The target was translation initiation factor 1A.

Target sequence: MSSKKELEKEEQKKQEEIRRAKLPRKENLELFGVVLQLFGGDQIKVSCEDGIERMCRIPGKIKKRVWIRERDIVIVRLWDFQPIKADIIWRYTGVQAEHLKKKGFLNKLPL

Starting nanobody, numbered sequentially along the chain: EVQLVESGGGLVQPGGSLRLSCAASGRTSGILVVGWFRQAPGKGRELVASIRIIFGSTYYPDSVEGRFTISRDNAKRMVYLQMNSLRAEDTAVYYCAAKVLERGLRFKIYWGQGTQVTVSS

This is the structural model for those sequences.
């Protein structure tokens, strides 16, 4: 099997993954964030693109599907009336995060 | 800036009903969530209803679920709280609050002055 064919297949996979990357909608109280630190009890400190660090929870739906690690790029959804709390609603893959960074979407995060 | 003015408070007997209104003015296009809070003497404020203005989804804590209904009239820039089956423990000052997205990606909460609701025999 040629390494050229494997590279083409891998590039197609990366492009499909990039197409699935959704963006946070500010009208839904959604922001980009970067994971700073994991705490016990499913509490995660996230630096958000509005310049605020928040203690975030992982909803059970997300908790069952993904492992969150330090430096992951995420979408958080802010709580309605508690300004320093949010939920993590999405975690980007490395390929998606690299694409978002190249396009300038992550410029307000401390990366 | 957003200004919120509550109205519709008053004295009502147990089991009665009351409808509160919250009128919004100023830069209202950035309002994303409106909530009703209440504060009884000597206690903290507690959220009793909220509504996301664009999508209409609502939230109620267990203490008022089934008795209180929040609704909106976007054209009139009004949010309402219908309170049914009122009890003495619902006695409080009721406040309207709005979470607003402002320039520079700032989320800010504005509060009204409050309206008194008294449930008494």
């Amino acid at each position: 099997m040629s390494s050229k064919k494997e590279l083409e297949k891998e590039e197609q996979k990366k492009q499909e993954e990039i197409r699935r990357a959704k963006l946070p909608r500010k009208e839904n109280l959604e922001l980009f964030g970067v994971v700073l630190q994991l705490f016990g009890g499913d509490q995660i400190k996230v630096s958000c693109e509005d310049g605020i660090e928040r203690m975030c929870r992982i909803p059970g739906k997300i908790k069952k599907r993904v492992w969150i690690r330090e430096r992951d790029i995420v979408i958080v959804r802010l709580w309605d009336f508690q300004p320093i709390k949010a939920d993590i609603i999405w975690r980007y893959t490395g390929v998606q995060a690299e694409h978002l960074k190249k396009k300038g979407f992550l410029n307000k995060l401390p990366l | 800036e957003v200004q919120l003015v509550e109205s519709g408070g008053g004295l009502v007997q147990p089991g009665g009903s009351l409808r509160l209104s919250c009128a919004a003015s100023g830069r209202t296009s950035g309002i994303l969530v409106v909530g009703w809070f209440r504060q009884a003497p000597g206690k903290g404020r507690e959220l009793v209803a909220s509504i996301r203005i664009i999508f209409g989804s609502t939230y109620y804590p267990d203490s008022v679920e089934g008795r209180f209904t929040i609704s909106r009239d976007n054209a009139k820039r009004m949010v309402y709280l219908q309170m049914n089956s009122l009890r003495a423990e619902d006695t409080a000052v009721y406040y309207c609050a709005a979470k607003v997205l402002e320039r520079g990606l700032r989320f800010k909460i504005y509060w009204g002055q409050g309206t008194q609701v008294t449930v008494s025999s």

All structures and effects on binding were computed, and none has been tested by experiment.

## Mutant 1

The binder's CDR3 received Lys99Ile, Leu105Thr and Lys108Glu. Lys99 had packed against target Leu29 and Asp80 and hydrogen-bonded to the backbone of Trp79 and Asp80. Leu105 had touched target Lys26, Leu31, Glu49 and Asp50, while binder Lys108 had no steady contact.

Together, the substitutions were predicted to be roughly neutral for binding and were not kept. Ile99 lost the hydrogen bonds but reached target Phe81, Thr105 retained only Lys26 and Glu49, and Glu108 made no lasting contact. Gains and losses may have cancelled.

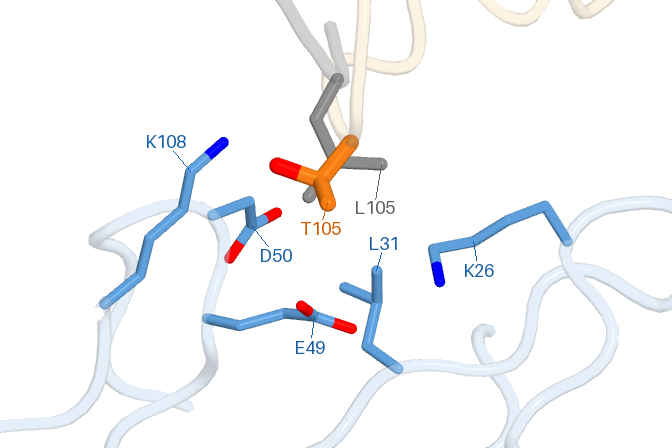
Leu105Thr near target Lys26, Leu31, Glu49 and Asp50, with the old side chain gray, the new one orange and target residues blue. Dashes in these pictures mark polar contacts in a single prediction; only those that persist from model to model count as bonds in the text.

## Mutant 2

Lys99Ile was next paired with Ile54Val in the starting binder's CDR2, where Ile54 had rested against target Glu27.

The pair was predicted to enhance affinity, giving a new best design so far. Val54 kept its contact, and Ile99 packed against target Leu29, Asp80 and Phe81. A nonpolar side chain plausibly suited the space between leucine and phenylalanine better than a charged one, although neither substitution was tested alone.

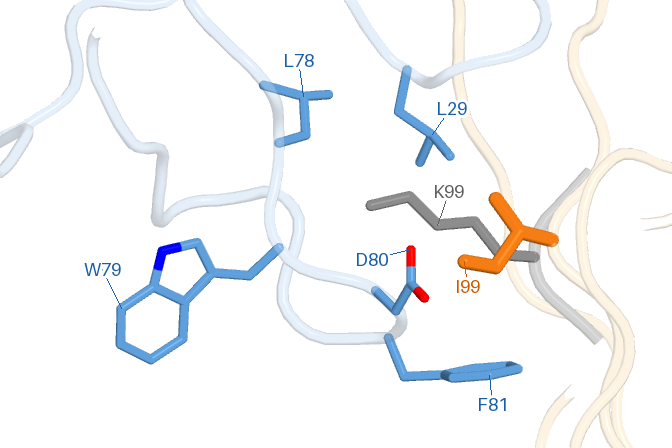
Lys99Ile beside target Leu29, Trp79, Asp80 and Phe81.

## Mutant 3

Ala97Ile and Leu101Ile altered the binder's CDR3. Ala97 had packed against target Phe81, and Leu101 had grazed target Lys26.

Predicted binding decreased sharply, and the mutant was discarded. Both isoleucines packed against those same partners, while binder Ser50 and Ile109 gained contacts with target Phe81 and Pro83, respectively. The contacts did not explain the loss.

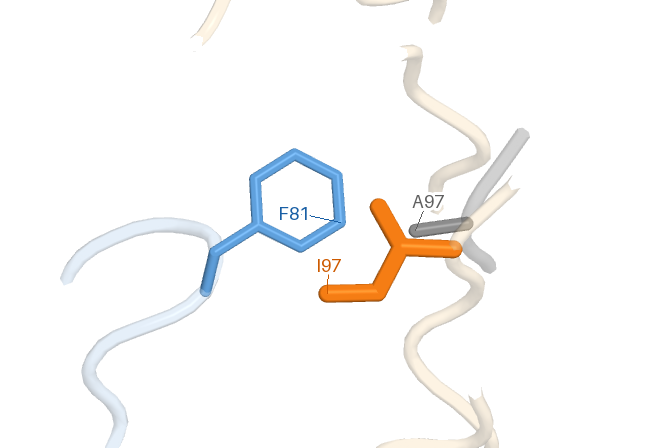
Ala97Ile next to target Phe81.

## Mutant 4

Gly35Ile in CDR1 was combined with Ser50Asp in CDR2. Both original binder residues had lightly touched target Phe81, and Ser50 had also brushed Asp80.

Relative to the best design so far, predicted binding was greatly weakened, and no reliable complex emerged. Isoleucine may have crowded target Phe81, or the new aspartate may have repelled target Asp80.

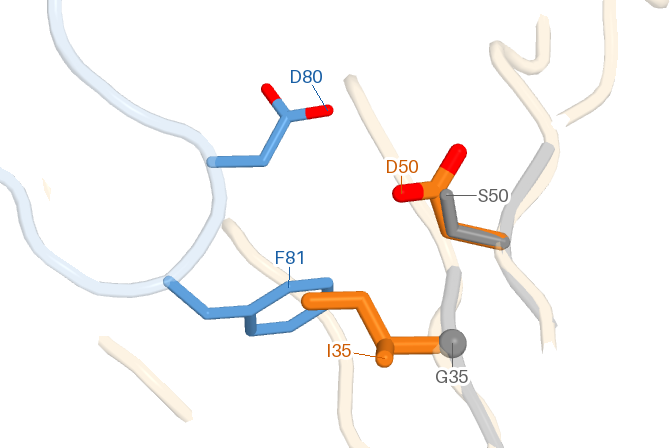
Ser50Asp and Gly35Ile near target Asp80 and Phe81, overlaid on the earlier design's pose.

## Mutant 5

This binder carried Gly35Leu, Leu105Phe and Phe107Tyr. Gly35 had bordered target Phe81. In CDR3, Leu105 had contacted target Lys26, Leu31, Glu49 and Asp50, and Phe107 had lain against target Leu29, Leu31 and Leu78.

The substitutions gave a severely compromised predicted affinity, with no dependable binding orientation. Every side chain had grown, and tyrosine brought a hydroxyl toward a leucine patch, so crowding or a buried polar group could have been responsible.

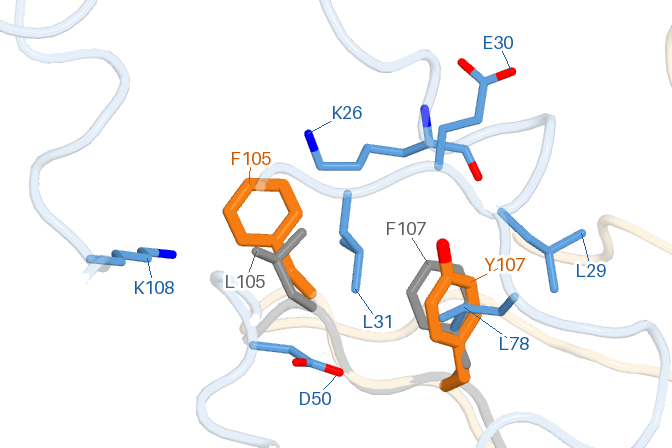
Phe107Tyr and Leu105Phe near target Lys26, Leu29, Leu31, Asp50 and Leu78, overlaid on the earlier design's pose.

## Mutant 6

Val33Met changed the binder's CDR1 and Ala97Lys its CDR3. Val33 had contacted target Asp80 and Phe81, and Ala97 had contacted Phe81.

In the model, the pair made little difference to binding and was not adopted. Both positions kept their partners, and Lys97 added a hydrogen bond to the backbone of target Phe81. Lost contacts, between binder Val54 and target Glu27 and between binder Ile99 and target Asp80, may have offset the gains.

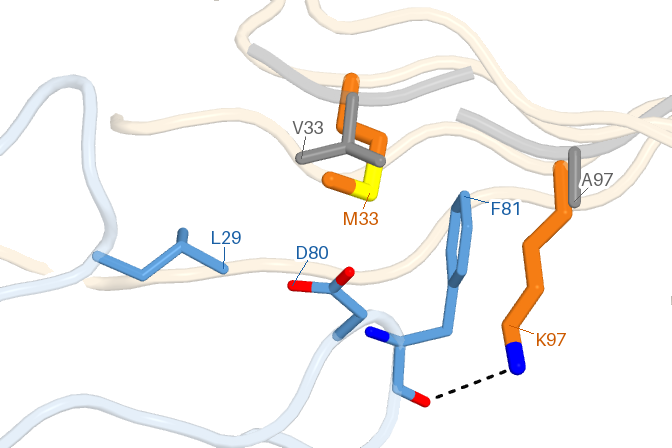
Val33Met and Ala97Lys around target Leu29, Asp80 and Phe81.

## Mutant 7

Gly35Pro, Phe55Lys and Leu101Met changed all three binder loops. The old residues had only skimmed the target: Gly35 at Phe81, Phe55 at Arg25 and Asn28, and Leu101 at Lys26.

The mutant was computed to be strongly affinity-lowering, and its placement was uncertain. Proline may have distorted the binder's backbone, or Lys55 may have repelled target Arg25.

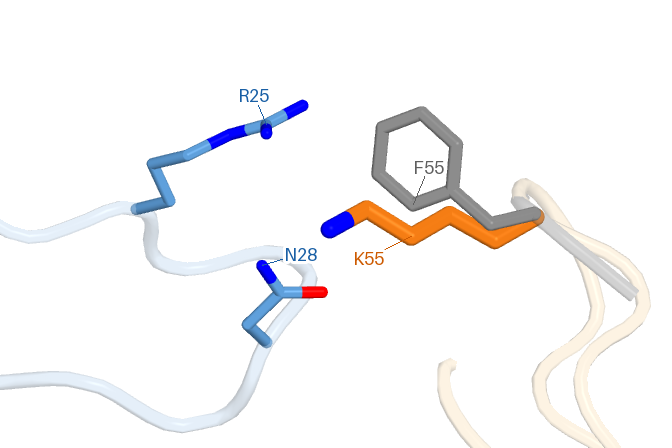
Phe55Lys near target Arg25 and Asn28, overlaid on the earlier design's pose.

## Mutant 8

The binder received Gly35Ala, Ala97Val and Phe107Ile. Gly35 and Ala97 had adjoined target Phe81, while Phe107 had covered target Leu29, Leu31 and Leu78.

Modeled binding fell steeply, leaving no trustworthy arrangement of the partners. Even an added methyl at position 35 may have been too much, but branching at 97 and loss of the broad ring at 107 were also possible causes.

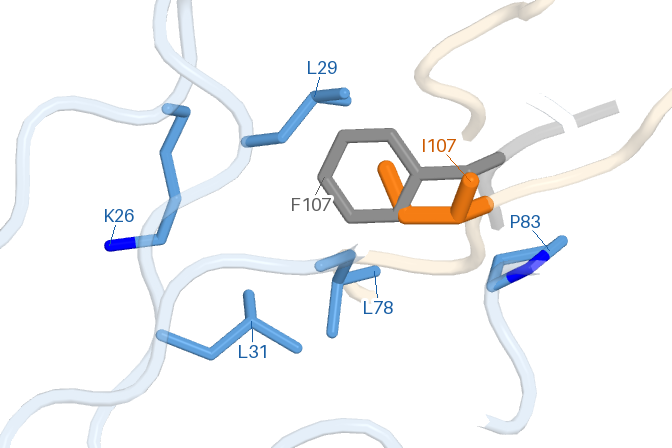
Phe107Ile by target Leu29, Leu31 and Leu78.

## Mutant 9

Val34Thr and Gly35Pro replaced neighboring binder residues in CDR1, both marginally in contact with target Phe81.

Binding was predicted to be far weaker than for the best design so far, and the model found no convincing fit. Every mutant lacking Gly35 had now fared this way. Although each carried other substitutions, the pattern suggested that the absence of a side chain left room for target Phe81.

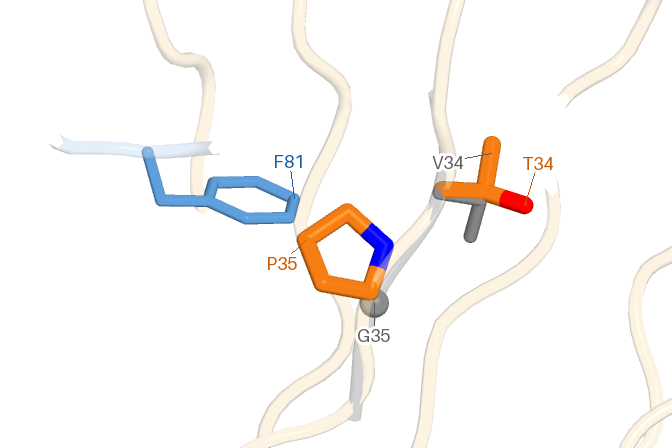
Gly35Pro and Val34Thr near target Phe81, overlaid on the earlier design's pose.

## Mutant 10

Leu32Asn and Val34Leu were introduced into the binder's CDR1. Leu32 had packed against target Glu27, and Val34 had grazed Phe81.

Predicted affinity was compromised, and the pair was dropped. Asn32 hydrogen-bonded to the backbone of target Glu27 and reached Leu29, while Leu34 remained peripheral. Binder Ser50 gained a hydrogen bond to target Asp80, but binder Phe107 lost target Leu31. The new polar contacts may not have repaid the lost hydrophobic packing.

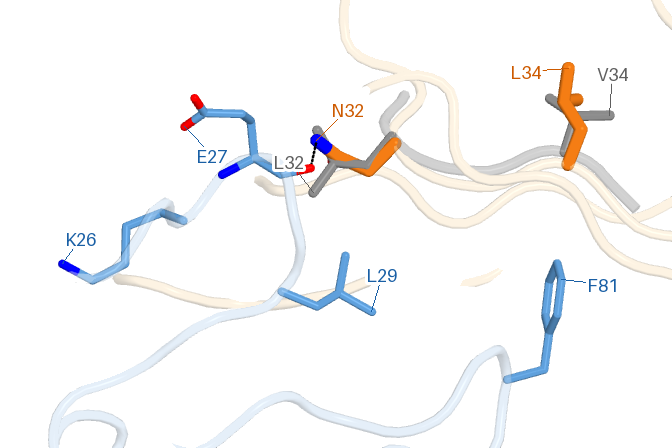
Leu32Asn and Val34Leu near target Glu27, Leu29 and Phe81.

## Mutant 11

This binder combined Leu32Phe, Phe55Tyr and Ala98Arg. Leu32 had rested on target Glu27, Phe55 had brushed target Arg25 and Asn28, and Ala98 had scarcely reached target Phe81.

The combination was a major predicted setback for binding and yielded no credible complex. Alanine at 98 normally faces into a nanobody's fold, so arginine might have disturbed the base of CDR3, though the larger rings could also have contributed.

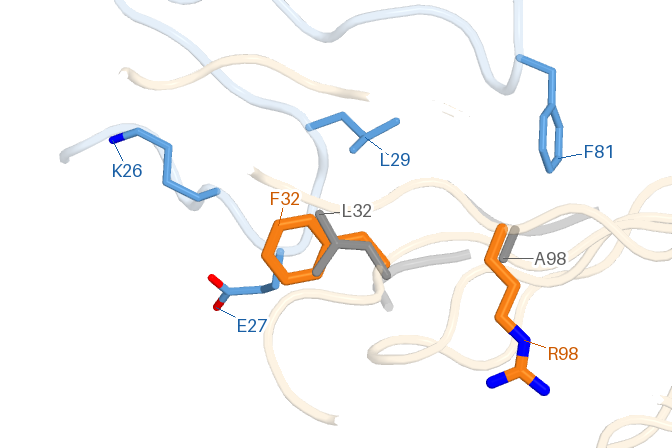
Leu32Phe and Ala98Arg near target Glu27, Leu29 and Phe81.

## Mutant 12

Ala97Tyr, Leu105Lys and Ile109Met altered the binder's CDR3. Ala97 and Ile109 had packed against target Phe81, and Leu105 against Lys26, Leu31, Glu49 and Asp50.

The mutant was predicted to lower affinity and was set aside. Tyr97 hydrogen-bonded to the backbone of target Asp80, and Met109 added target Pro83. However, Lys105 merely grazed target Lys26, forming no salt bridge with the nearby acids, and binder Val33 and Ile99 lost target Phe81. Poorer packing at both sites was a likely cause.

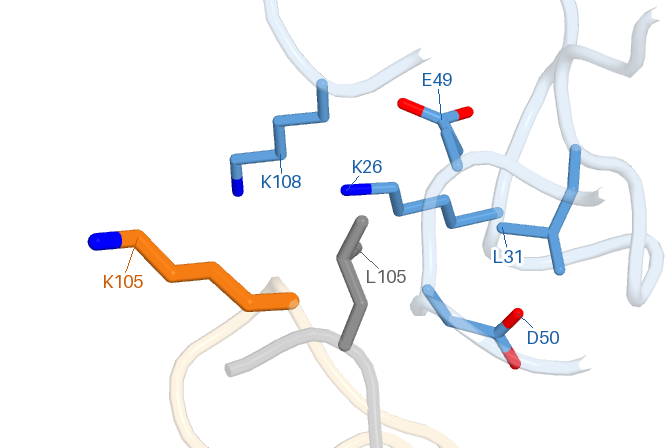
Leu105Lys near target Lys26, Leu31, Glu49 and Asp50.

## Mutant 13

Leu32His and Ile99Trp were made together in the binder. Leu32 had contacted target Glu27, while Ile99 had sat among target Leu29, Asp80 and Phe81.

Computed binding showed a large decrease, and the binder could not be placed reliably. Tryptophan was perhaps too broad for a site that accepted lysine and isoleucine, although histidine's role could not be separated.

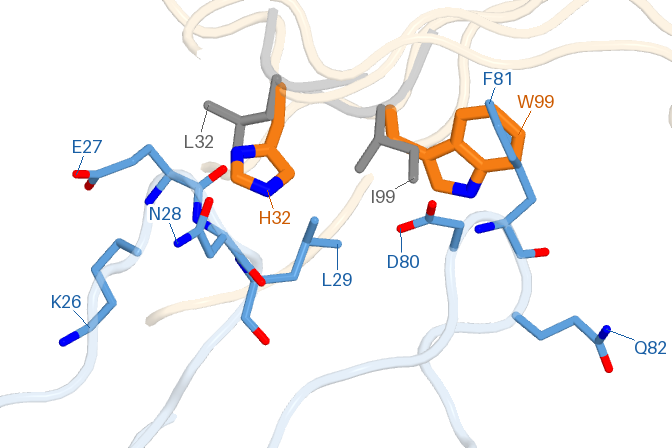
Ile99Trp and Leu32His near target Glu27, Leu29, Asp80 and Phe81, overlaid on the earlier design's pose.

## Mutant 14

The binder received Val33Ile, Leu105Thr and Arg106Gln. Val33 had touched target Asp80 and Phe81, Leu105 had touched Lys26, Leu31, Glu49 and Asp50, and Arg106 had lacked a steady partner.

Predicted binding improved over the best design so far, and all three substitutions were carried forward. Ile33 bridged target Leu29 and Phe81, Thr105 retained Leu31, Glu49 and Asp50, and Gln106 hydrogen-bonded to the Asp50 backbone. Binder Leu101 and Phe107 now packed against target Lys26, although binder Val54 lost target Glu27. Better hydrophobic coverage and the new hydrogen bond may both have helped.

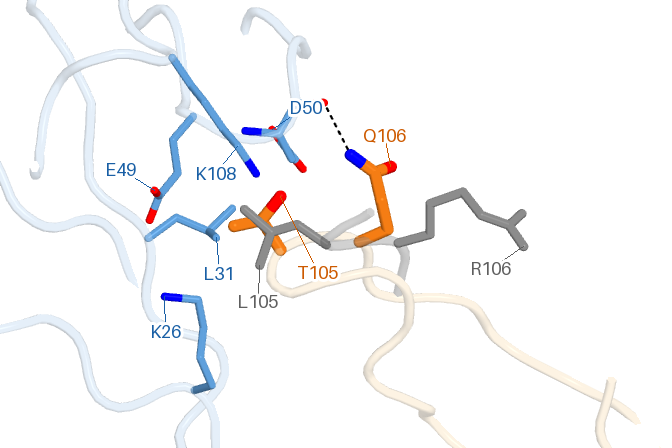
Leu105Thr and Arg106Gln beside target Lys26, Leu31, Glu49 and Asp50.

## Mutant 15

Arg52Lys in CDR2 accompanied Ala97Leu in CDR3. Binder Arg52 had formed a salt bridge with target Asp80 while lying near target Arg77, and Ala97 had packed against target Phe81.

The resulting affinity was predicted to be badly compromised, so neither was kept. Leu97 still touched Phe81, but Lys52 lost the salt bridge and remained near the like-charged Arg77. Arginine's reach and forked tip probably mattered beyond its charge, though Leu97 may have shared the blame.

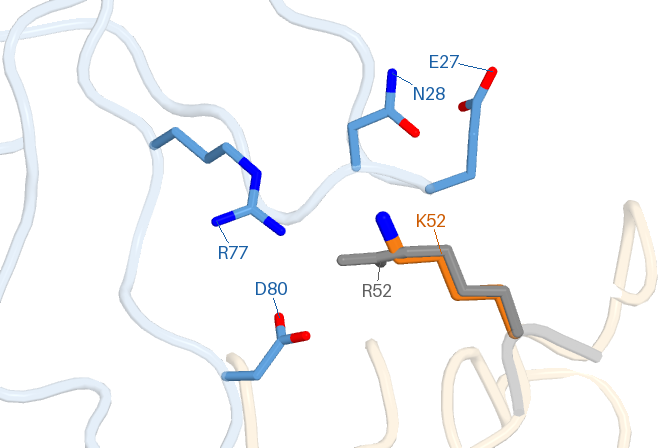
Arg52Lys near target Arg77 and Asp80.

## Mutant 16

Leu32Ser, Leu101Phe and Gly104Asp were combined in the binder. Leu32 had packed against target Glu27 and Leu101 against Lys26, which Gly104 had only brushed.

The models made this a large setback for binding, and it was rejected. Ser32 hydrogen-bonded to the backbone of target Glu27, Phe101 spread onto target Leu29 and Leu31, and Asp104 grazed target Lys108. Meanwhile, binder Gln106 lost its hydrogen bond and binder Phe107 lost target Lys26, suggesting that the added ring had shifted CDR3, though its effect was not isolated.

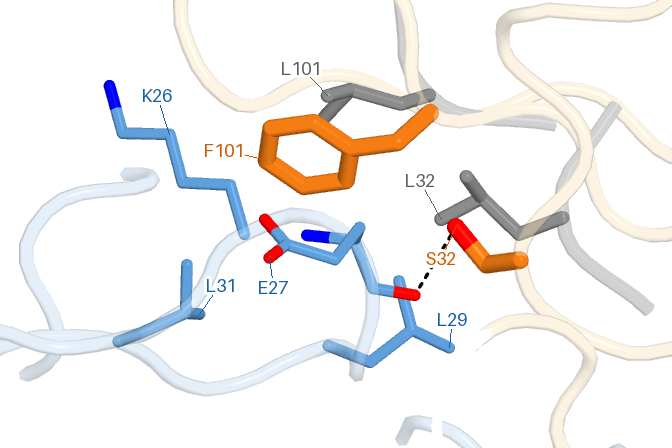
Leu32Ser and Leu101Phe near target Lys26, Glu27, Leu29 and Leu31.

## Mutant 17

Arg103Gly and Gly104Asp changed the tip of the binder's CDR3. Arg103 had lightly touched target Lys108, and Gly104 target Lys26.

The pair was predicted to be affinity-enhancing and was retained. Gly103 had no steady contact, while Asp104 lay at the edge of both target lysines. With so little direct contact, the gain plausibly came from replacing a positive charge with a negative one near these basic residues.

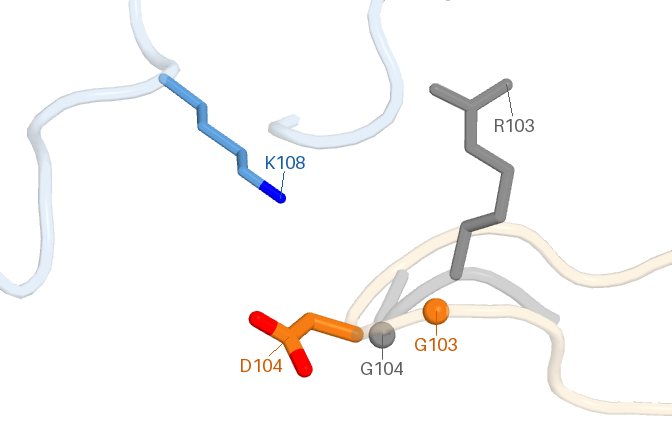
Gly104Asp and Arg103Gly near target Lys108.

## What the target favored

Mutant 17 was the best design overall, with a confidently modeled interface and far better predicted binding than the start. It carried Val33Ile, Ile54Val, Lys99Ile, Arg103Gly, Gly104Asp, Leu105Thr and Arg106Gln.

Final sequence: EVQLVESGGGLVQPGGSLRLSCAASGRTSGILIVGWFRQAPGKGRELVASIRIVFGSTYYPDSVEGRFTISRDNAKRMVYLQMNSLRAEDTAVYYCAAIVLEGDTQFKIYWGQGTQVTVSS

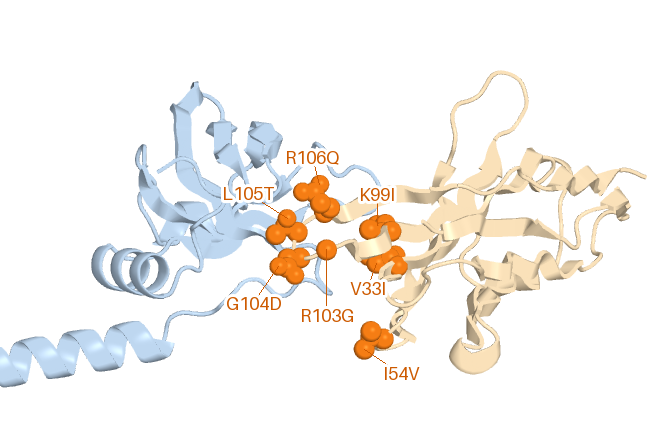
The final complex, with the target pale blue, the binder pale orange and side chains that differ from the start as orange spheres.

The predictions favored a hydrophobic enclosure for target Phe81, built from binder Ile33, Ala97, Ile99, Ile109 and framework residues Phe37 and Leu47. The isoleucines at 33 and 99 also reached target Leu29, and binder Phe107 covered target Leu29, Leu31 and Leu78. Around this core, they favored binder Arg52 paired with target Asp80, a compact Thr105 and hydrogen-bonding Gln106 by target Asp50, and an acidic loop tip near target Lys26 and Lys108. Binder Leu32 and Leu101 supplied packing against target Glu27 and Lys26, respectively.

Since substitutions always came in groups, the cautions remained inferences. The predictions argued against replacing binder Gly35, Leu32, Arg52 or Phe107, against branched aliphatic residues at 97, and against large rings at 99, 101 or 105. Extra contacts were no guarantee of better predicted binding, especially when existing ones were lost.